# Mutating a helical minibinder against ribosomal protein uS7

The target was uS7, a protein of the small ribosomal subunit, from Thermodesulfovibrio yellowstonii. The site consisted mainly of its C-terminal helix, the aromatic tail beyond it and neighbouring beta strands.

Target sequence: MPRRGYVPKREVLPDPKYQSKLVSKLINVIMEDGKKSISEKICYGAFEIIKEKTGQDPLKVFKQAIENIKPVLEVRPRRVGGATYQVPMEVRPNRRLSLALRWLTTYARQRKEKTMKERLAGEILDAYNNVGSSIKKREETHKMAEANRAFAHYRW

Starting binder: DLEEIKKRLFDAGAELLNIAYYAFKRGIKLPNGKPMFEAILELAKQILKLVKEVDKMMEEEEEENQ

Modelled complex:
């Protein structure tokens, strides 16, 4: 049993097809009900669609899409003297990756294509081209942070 | 006085930013499809513009009193 105060570092094993920890993390974020084989079929199916549509290495396309989605700035609420303020903060690297994978998966699921592999491929390709809902979420996250930063100059 | 007005304007803007955050977290959209938080940020931007004007008026008062 895990000891109190010990939080094991959760290194994911590389995925079996591309030997990529990043792809393995995507598979884990897609996973519902613990059904990893279904998640793998969705991820690898999406990569095959990307290969077919672009002729490019789908792993490279995916890596660039994730870099495009990653936010650098966000707000966090902070309570000071009974009042709450939204504080702009730089996003740490591990959280940037977590947010990017979460947004990619969330917005892929909201797409109108018939299958999940098609939805995921479309969202990855859109993000690769700096468009789509995941990119819009990053832009909105930054817009929220920038507005709060502008106010911070007038806070005493 | 101008300092009290500035403080109250700033507090109002900060509260609008809290409301914007609430709408942002929930993904609330206006009927026209625009994110609600963006509309609220525009209101906060107008308050910030007024805060800047009050700062300028306070600077003018300080120069006049010297």
């Amino acid at each position: 049993m895990p000891r109190r105060g010990y939080v094991p570092k959760r290194e994911v094993l590389p995925d079996p097809k591309y030997q990529s920890k990043l792809v393995s993390k995507l598979i884990n974020v897609i996973m519902e009900d613990g059904k990893k084989s279904i998640s793998e079929k969705i991820c690898y199916g999406a990569f095959e669609i990307i290969k077919e549509k672009t002729g490019q290495d789908p792993l490279k396309v995916f890596k660039q899409a994730i870099e495009n989605i990653k936010p650098v700035l966000e707000v966090r609420p902070r309570r000071v003297g009974g009042a709450t303020y939204q504080v702009p903060m730089e996003v740490r690297p591990n959280r940037r990756l977590s947010l990017a994978l979460r947004w990619l998966t969330t917005y892929a699921r909201q797409r109108k294509e018939k299958t999940m592999k098609e939805r995921l491929a479309g969202e990855i390709l859109d993000a690769y081209n700096n468009v789509g809902s995941s990119i819009k979420k990053r832009e909105e996250t930054h817009k929220m942070a920038e507005a709060n930063r502008a106010f911070a100059h007038y806070r005493w | 006085d101008l300092e009290e007005i500035k403080k109250r304007l700033f507090d109002a803007g900060a509260e609008l930013l809290n409301i914007a955050y609430y709408a942002f977290k929930r993904g609330i959209k206006l009927p026209n499809g625009k994110p609600m938080f963006e509309a609220i940020l525009e209101l906060a931007k107008q308050i910030l513009k007024l805060v800047k004007e009050v700062d300028k008026m306070m600077e003018e008062e300080e120069e006049e009193n010297q």

All structures and outcomes here were computed rather than measured, so experiments might tell a different story.

The 66-residue binder used two helices, and every residue below with a number above 66 belongs to the target. On the first helix, Phe10 and Leu17 lay against target Phe151, Ala20 and Phe24 met target Met144, and Asn18 and Tyr21 reached the strands. On the second, Phe37 and Leu41 also met Met144, Glu38 paired with target Lys143, and Leu48 sat against Phe151 and Tyr154. Each round mutated the best design so far, called the incumbent.

## Round 1: F24K/L41F/K52R

Predicted binding fell sharply with F24K/L41F/K52R, and the starting design stayed. Binder Phe24 had rested against target Lys137, Glu140, Thr141 and Met144, Leu41 against Lys143, Met144 and Ala147, and Lys52 against Tyr154. The variant could not be placed reliably, leaving no new contacts to inspect. Trading a packed ring for a charge at 24 or adding bulk at 41 could each have hurt, but their effects were not separable.

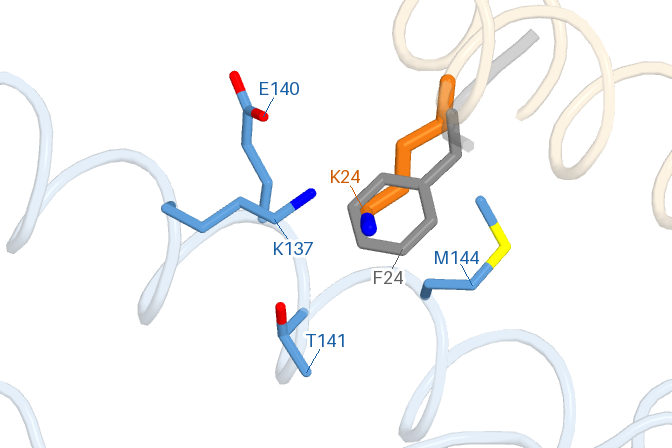
F24K beside target Lys137, Glu140, Thr141 and Met144, with the old side chain in gray, the new one in orange and target residues in blue. Dashes in these pictures mark polar contacts in a single prediction; the text follows the consensus of the predictions, so the two can differ.

## Round 2: G27E/F37M/K45L

If tested, G27E/F37M/K45L was expected to come out ahead of the incumbent, and all three mutations were carried forward. In the binder's loop, Gly27 had made no lasting contact, whereas Glu27 hydrogen-bonded to target Tyr107 and formed a salt bridge with Lys137. Met37 kept the phenylalanine's partners, Glu140 and Met144. Leu45 reached target Ala147, which the lysine had not engaged.

Elsewhere, binder Pro35 settled against Glu140 and Ala14 left Tyr85. Both the new charge pair and the wider hydrophobic face were plausible contributors, though no mutation was tried alone.

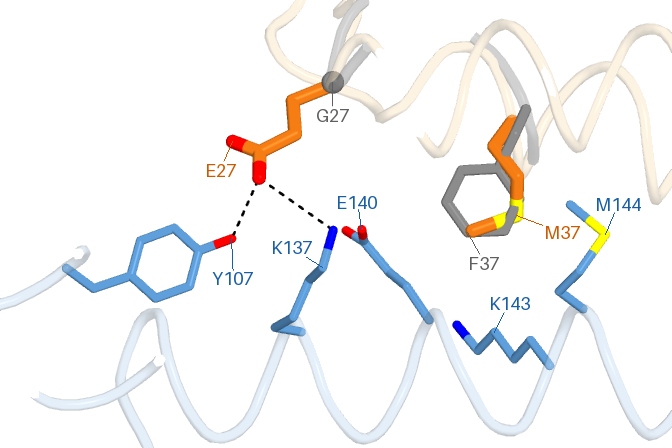
F37M and G27E with target Tyr107, Lys137, Glu140, Lys143 and Met144.

## Round 3: F10E

Relative to the incumbent, F10E weakened the modelled association and was dropped. On the first helix, Phe10 had nestled against target Phe151 and Tyr154. Glutamate gave up that packing for a backbone hydrogen bond to target Arg155, while binder Asp11 gained a salt bridge to the same arginine. These polar contacts, which compete with water, apparently could not repay the loss of an aromatic cluster.

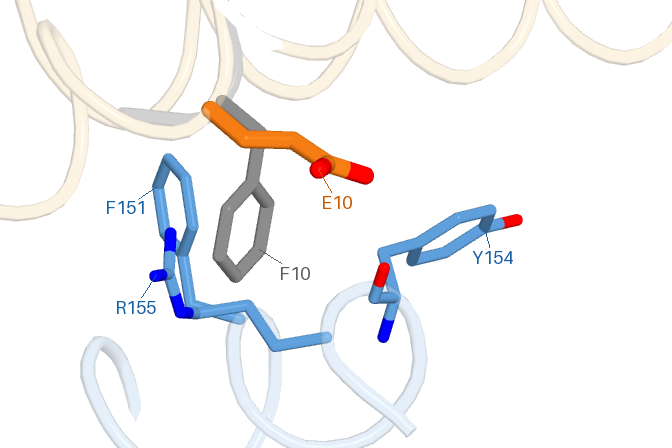
F10E with target Phe151, Tyr154 and Arg155.

## Round 4: L48R

Under L48R, predicted affinity went down steeply, so the leucine stayed. Leu48, on the second helix, had touched target Ala150, Phe151 and Tyr154. Arginine retained those neighbours and added a hydrogen bond to the Ala150 backbone, while binder Ile47 replaced Ala44 against Phe151. The contacts alone did not explain the loss. A likely cost was partly burying a charged group in a nonpolar patch.

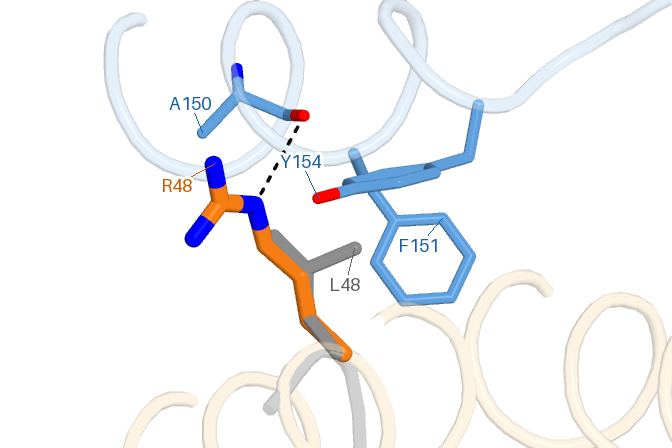
L48R with target Ala150, Phe151 and Tyr154.

## Round 5: A12S/Y21Q/L41V

Computed binding stayed about the same with A12S/Y21Q/L41V, and the incumbent was kept. Binder position 12 had no stable target contact either way. Gln21 preserved the tyrosine's contacts with target Gln86 and Met144 but lost Val75, and Val41 only grazed Met144 and Ala147. Both positions seemed to tolerate some trimming, although opposing effects could have cancelled.

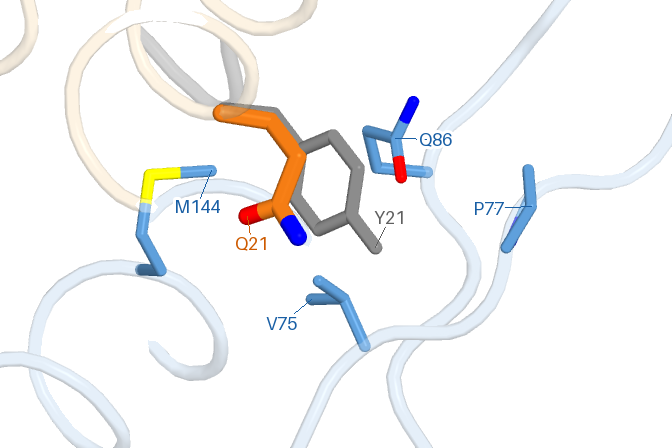
Y21Q with target Val75, Pro77, Gln86 and Met144.

## Round 6: L41K

In a test, L41K was predicted to finish far behind the incumbent, and it was discarded. Lysine still lay along target Lys143 and Ala147 but lost Met144. Binder Glu38 stopped packing against Lys143, while Leu17 picked up Met144 and Ala14 regained Tyr85. The probable trouble was a positive charge placed on a hydrophobic surface, right beside the target's own lysine.

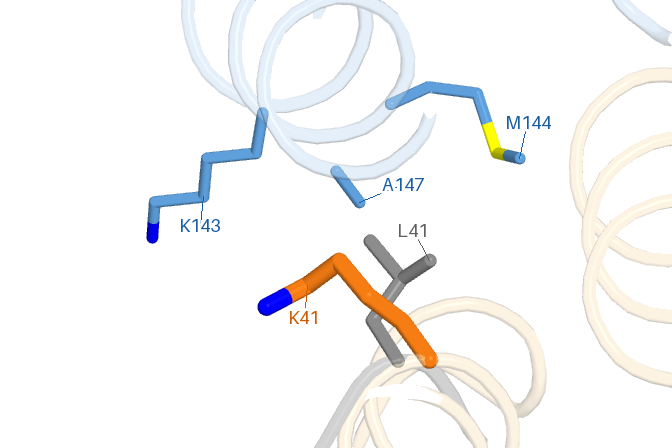
L41K with target Lys143, Met144 and Ala147.

## Round 7: A20L/E38D/L41A

Compared with the incumbent, A20L/E38D/L41A greatly weakened the predicted association and was not kept. Leu20 still met target Met144, and Asp38 held the salt bridge to Lys143 without the glutamate's packing. Ala41 reached only Lys143. Binder Asn18 also lost its hydrogen bonds to Thr84 and Gln86, and Pro35 left Glu140. Adding bulk on one helix while removing it from the other may have shifted how the binder sat.

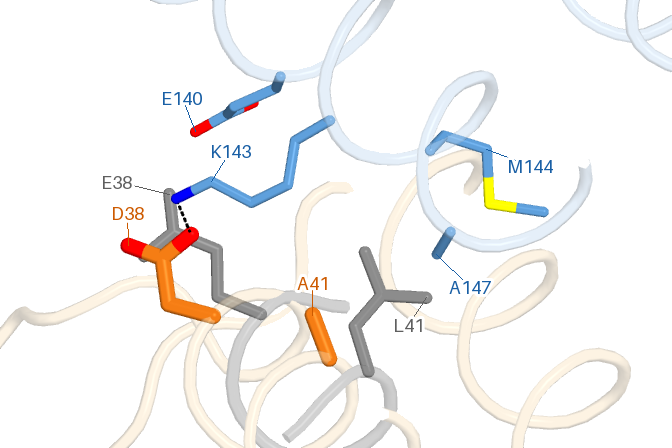
L41A and E38D with target Glu140, Lys143, Met144 and Ala147.

## Round 8: N18Y/M37Y/D55Y

With N18Y/M37Y/D55Y, modelled affinity dropped a long way, leaving the incumbent in place. Binder Asn18 had hydrogen-bonded to target Gln86 and the Thr84 backbone, whereas Tyr18 merely leaned on Thr84. Tyr37 added a hydrogen bond to Glu140, and Tyr55 made fuller contact with Tyr154, but binder Pro35 and Glu38 lost packing. The Asn18 bonds had also vanished in round 7, which suggested that they mattered without proving it.

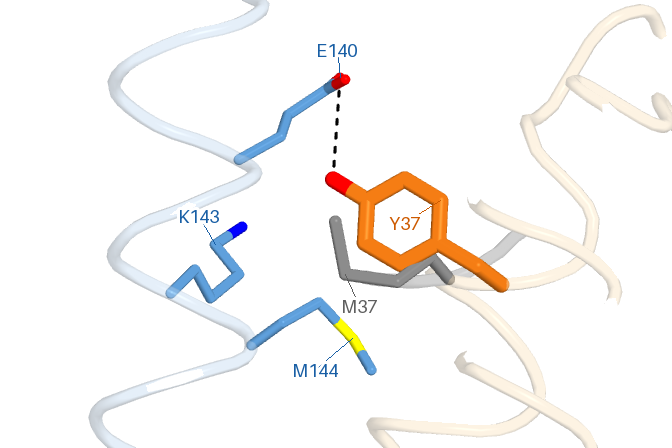
M37Y with target Glu140, Lys143 and Met144.

## Round 9: L17F

The prediction for L17F was a large fall in binding, and leucine was retained. Leu17, on the first helix, had fitted against target Asn148 and Phe151. Phenylalanine touched Met144 and Ala147 as well, but binder Tyr21, Glu38 and Ala44 lost their packing against Met144, Lys143 and Phe151 respectively. Despite new contacts from Ala14 and Ile47, the ring was probably too large for this central position and disturbed the fit around it.

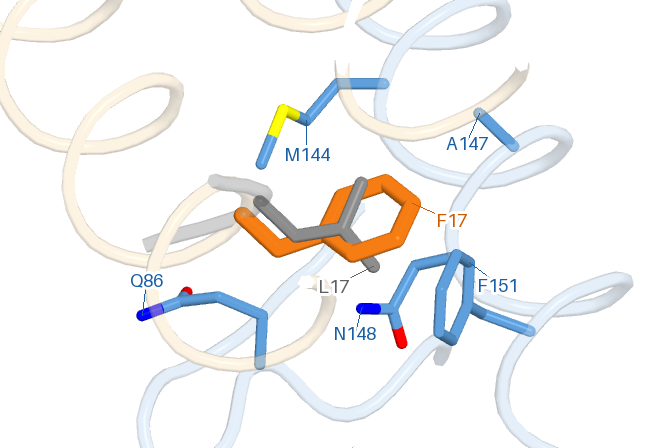
L17F with target Gln86, Met144, Ala147, Asn148 and Phe151.

## Round 10: A14K

If put to the test, A14K was expected to beat the incumbent, and it was carried forward. Ala14, on the first helix, had only brushed target Phe151, while lysine packed against the ring. No salt bridge appeared. Lysine's long hydrocarbon stem can cover an aromatic surface while its charged tip stays in water, which may have been the benefit here.

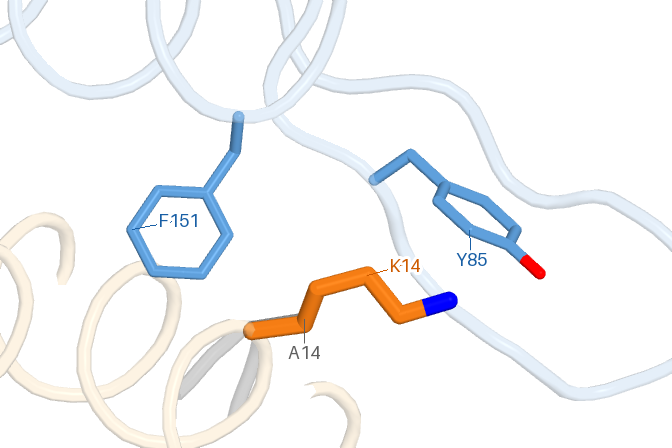
A14K with target Tyr85 and Phe151.

## Round 11: A12S

Against the new incumbent, A12S did not appreciably alter the computed association and was not adopted. Neither alanine nor serine at this first-helix position held a contact with the target, so the added hydroxyl presumably had little to act on.

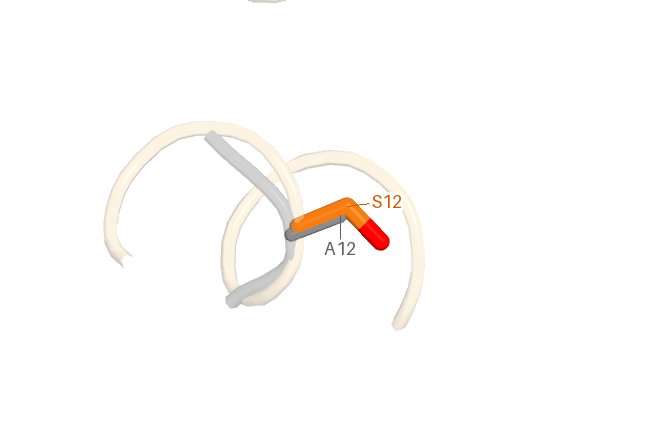
A12S, with no target residue close enough to be drawn.

## Round 12: L17E

Under L17E, expected affinity plunged, and the mutation was rejected. In the incumbent, binder Leu17 sat among target Ala147, Asn148 and Phe151. No dependable bound arrangement emerged for the glutamate variant, so its contacts were unknown. Stripping water from a carboxylate with no positive partner in that patch was the likely penalty.

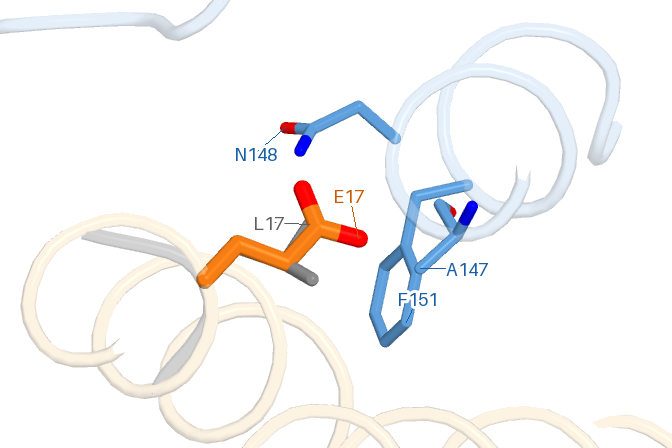
L17E laid onto the earlier design's pose, with target Ala147, Asn148 and Phe151.

## Round 13: L41V

For L41V alone, predicted binding stayed roughly put, and Leu41 remained. Valine kept target Ala147 but gave up Lys143 and Met144. Meanwhile binder Leu17 gained contact with Met144 and Phe24 lost it. In agreement with round 5, a compact, branched hydrophobic residue seemed sufficient at 41, even without all of leucine's contacts.

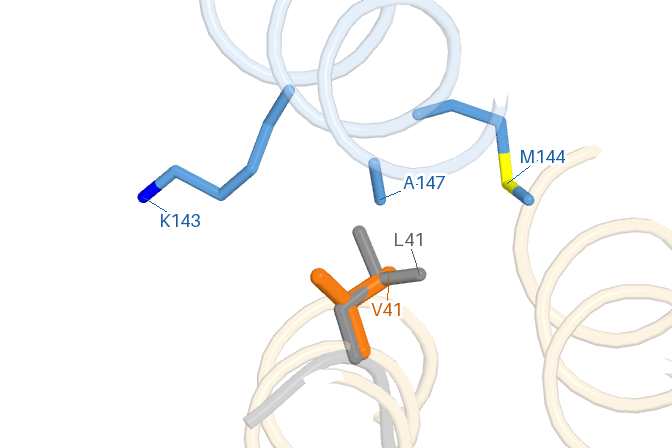
L41V with target Lys143, Met144 and Ala147.

## Round 14: K7D/L17A/E27I

On testing, K7D/L17A/E27I was expected to trail the incumbent badly, so it was set aside. Binder Lys7 had lain against target Trp156, which Asp7 did not hold. Ala17 only skimmed Gln86, Met144 and Asn148, probably leaving a gap where leucine had been. Ile27 lost the glutamate's hydrogen bond to Tyr107 and salt bridge to Lys137. Binder Asp55 gained packing against Tyr154, but every mutation removed contacts, and the blame could not be divided.

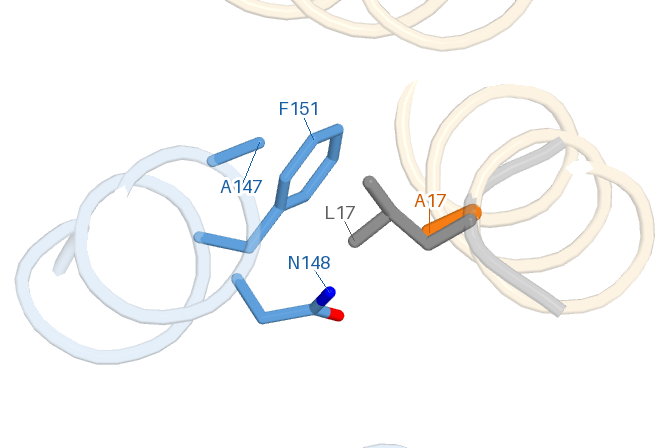
L17A with target Ala147, Asn148 and Phe151.

## Round 15: L41M

Relative to the incumbent, L41M weakened the predicted association and went no further. Methionine kept target Lys143 and Ala147 but not Met144. Binder Ala20 also lost Met144 and Glu38 its packing against Lys143, while Lys14 gained Tyr85. Valine had given up Met144 harmlessly, so that loss alone was a poor explanation. The longer, more flexible methionine may instead have unsettled its neighbours.

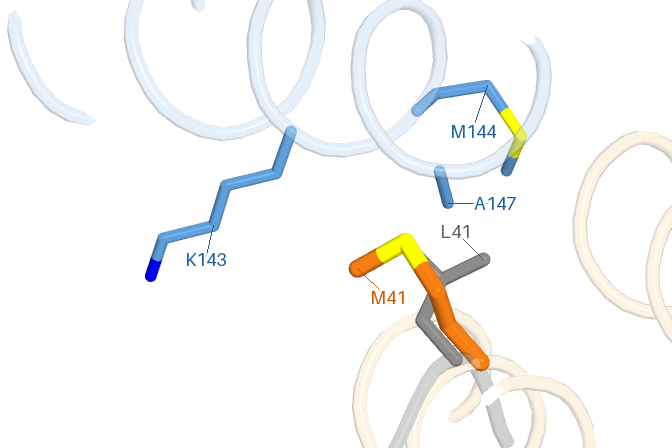
L41M with target Lys143, Met144 and Ala147.

## Round 16: K14G/L41F/L45Y

Under K14G/L41F/L45Y, computed affinity fell heavily, and the incumbent stood. Gly14 scarcely reached target Phe151, and glycine also tends to destabilize helices. Phe41 and Tyr45 kept the leucines' partners, including Ala147, yet binder Ala20 lost Met144, Tyr21 lost Pro77, and Phe10 traded Trp156 for Arg155. Rings a turn apart may have crowded the target helix, though removing Lys14 could also have contributed.

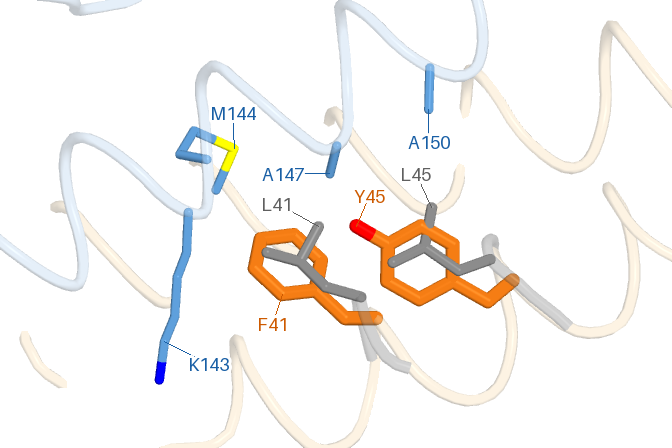
L41F and L45Y with target Lys143, Met144, Ala147 and Ala150.

## Round 17: E42D

With E42D, modelled binding was essentially unchanged, and the glutamate was kept. Although next to Leu41 on the second helix, binder position 42 had no persistent target contact before or after. Shortening it while preserving its charge apparently mattered little.

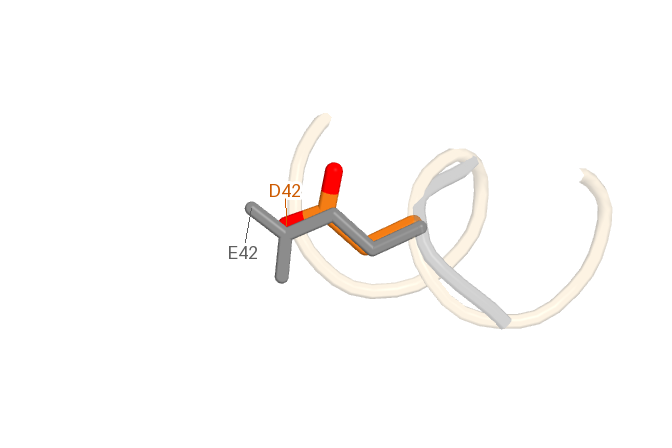
E42D, with no target residue near enough to be shown.

## Round 18: F10H/E38A/L48Y

If tested, F10H/E38A/L48Y was predicted to land far behind the incumbent, and it was dropped. His10 hydrogen-bonded to target Trp156 and stayed against it, but lost Phe151 and Tyr154. Ala38 removed a possible repulsion from Glu140 along with the salt bridge to Lys143. Tyr48 held only Tyr154, and binder Leu17 and Leu45 both came off Ala147. Uncovering Phe151 from both helices was a plausible cause, though not an isolated one.

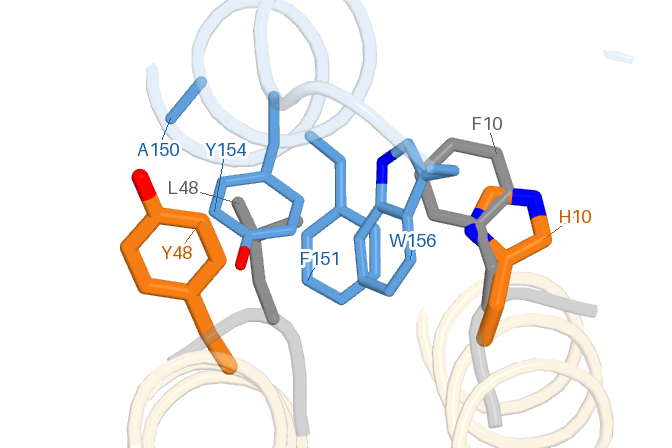
F10H and L48Y with target Ala150, Phe151, Tyr154 and Trp156.

## The best design and what this target wanted

The best design came from round 10 and carried A14K/G27E/F37M/K45L. It was predicted to bind far better than the start, with a confidently modelled interface.

Final binder: DLEEIKKRLFDAGKELLNIAYYAFKREIKLPNGKPMMEAILELALQILKLVKEVDKMMEEEEEENQ

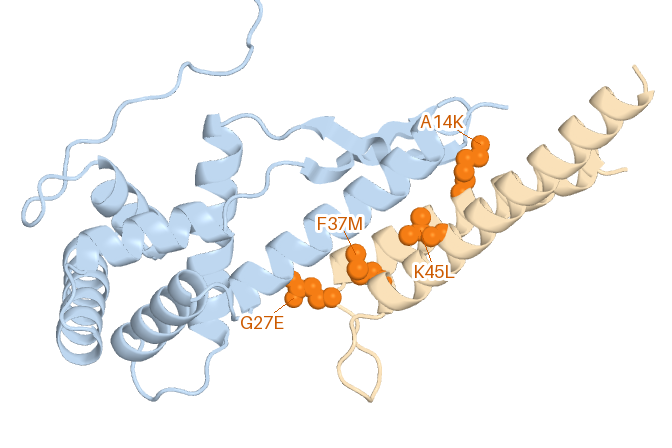
The final complex, with the target in pale blue, the binder in pale orange and the A14K/G27E/F37M/K45L side chains as orange spheres.

The predictions favored a closely fitted hydrophobic face over target Met144, Ala147, Phe151 and Tyr154. Single mutations gave the clearest evidence, supporting phenylalanine at binder position 10, leucine at 17 and 48, leucine or valine at 41, and lysine at 14 against Phe151. Ala20, Phe24, Met37 and Leu45 completed that face, although their individual contributions were never isolated.

Around it, the favored designs had matched polar partners: binder Glu27 with target Tyr107 and Lys137, Asn18 with Thr84 and Gln86, and Glu38 with Lys143. Support for these came only from combined mutations.

The predictions argued against charge at 10, 17, 41 or 48, a ring at 17 and methionine at 41, while conservative changes at 12 and 42 achieved nothing evident. Extra contacts were no guarantee of better predicted binding, and in the middle of this interface, side-chain shape and nonpolar character appeared to count for more.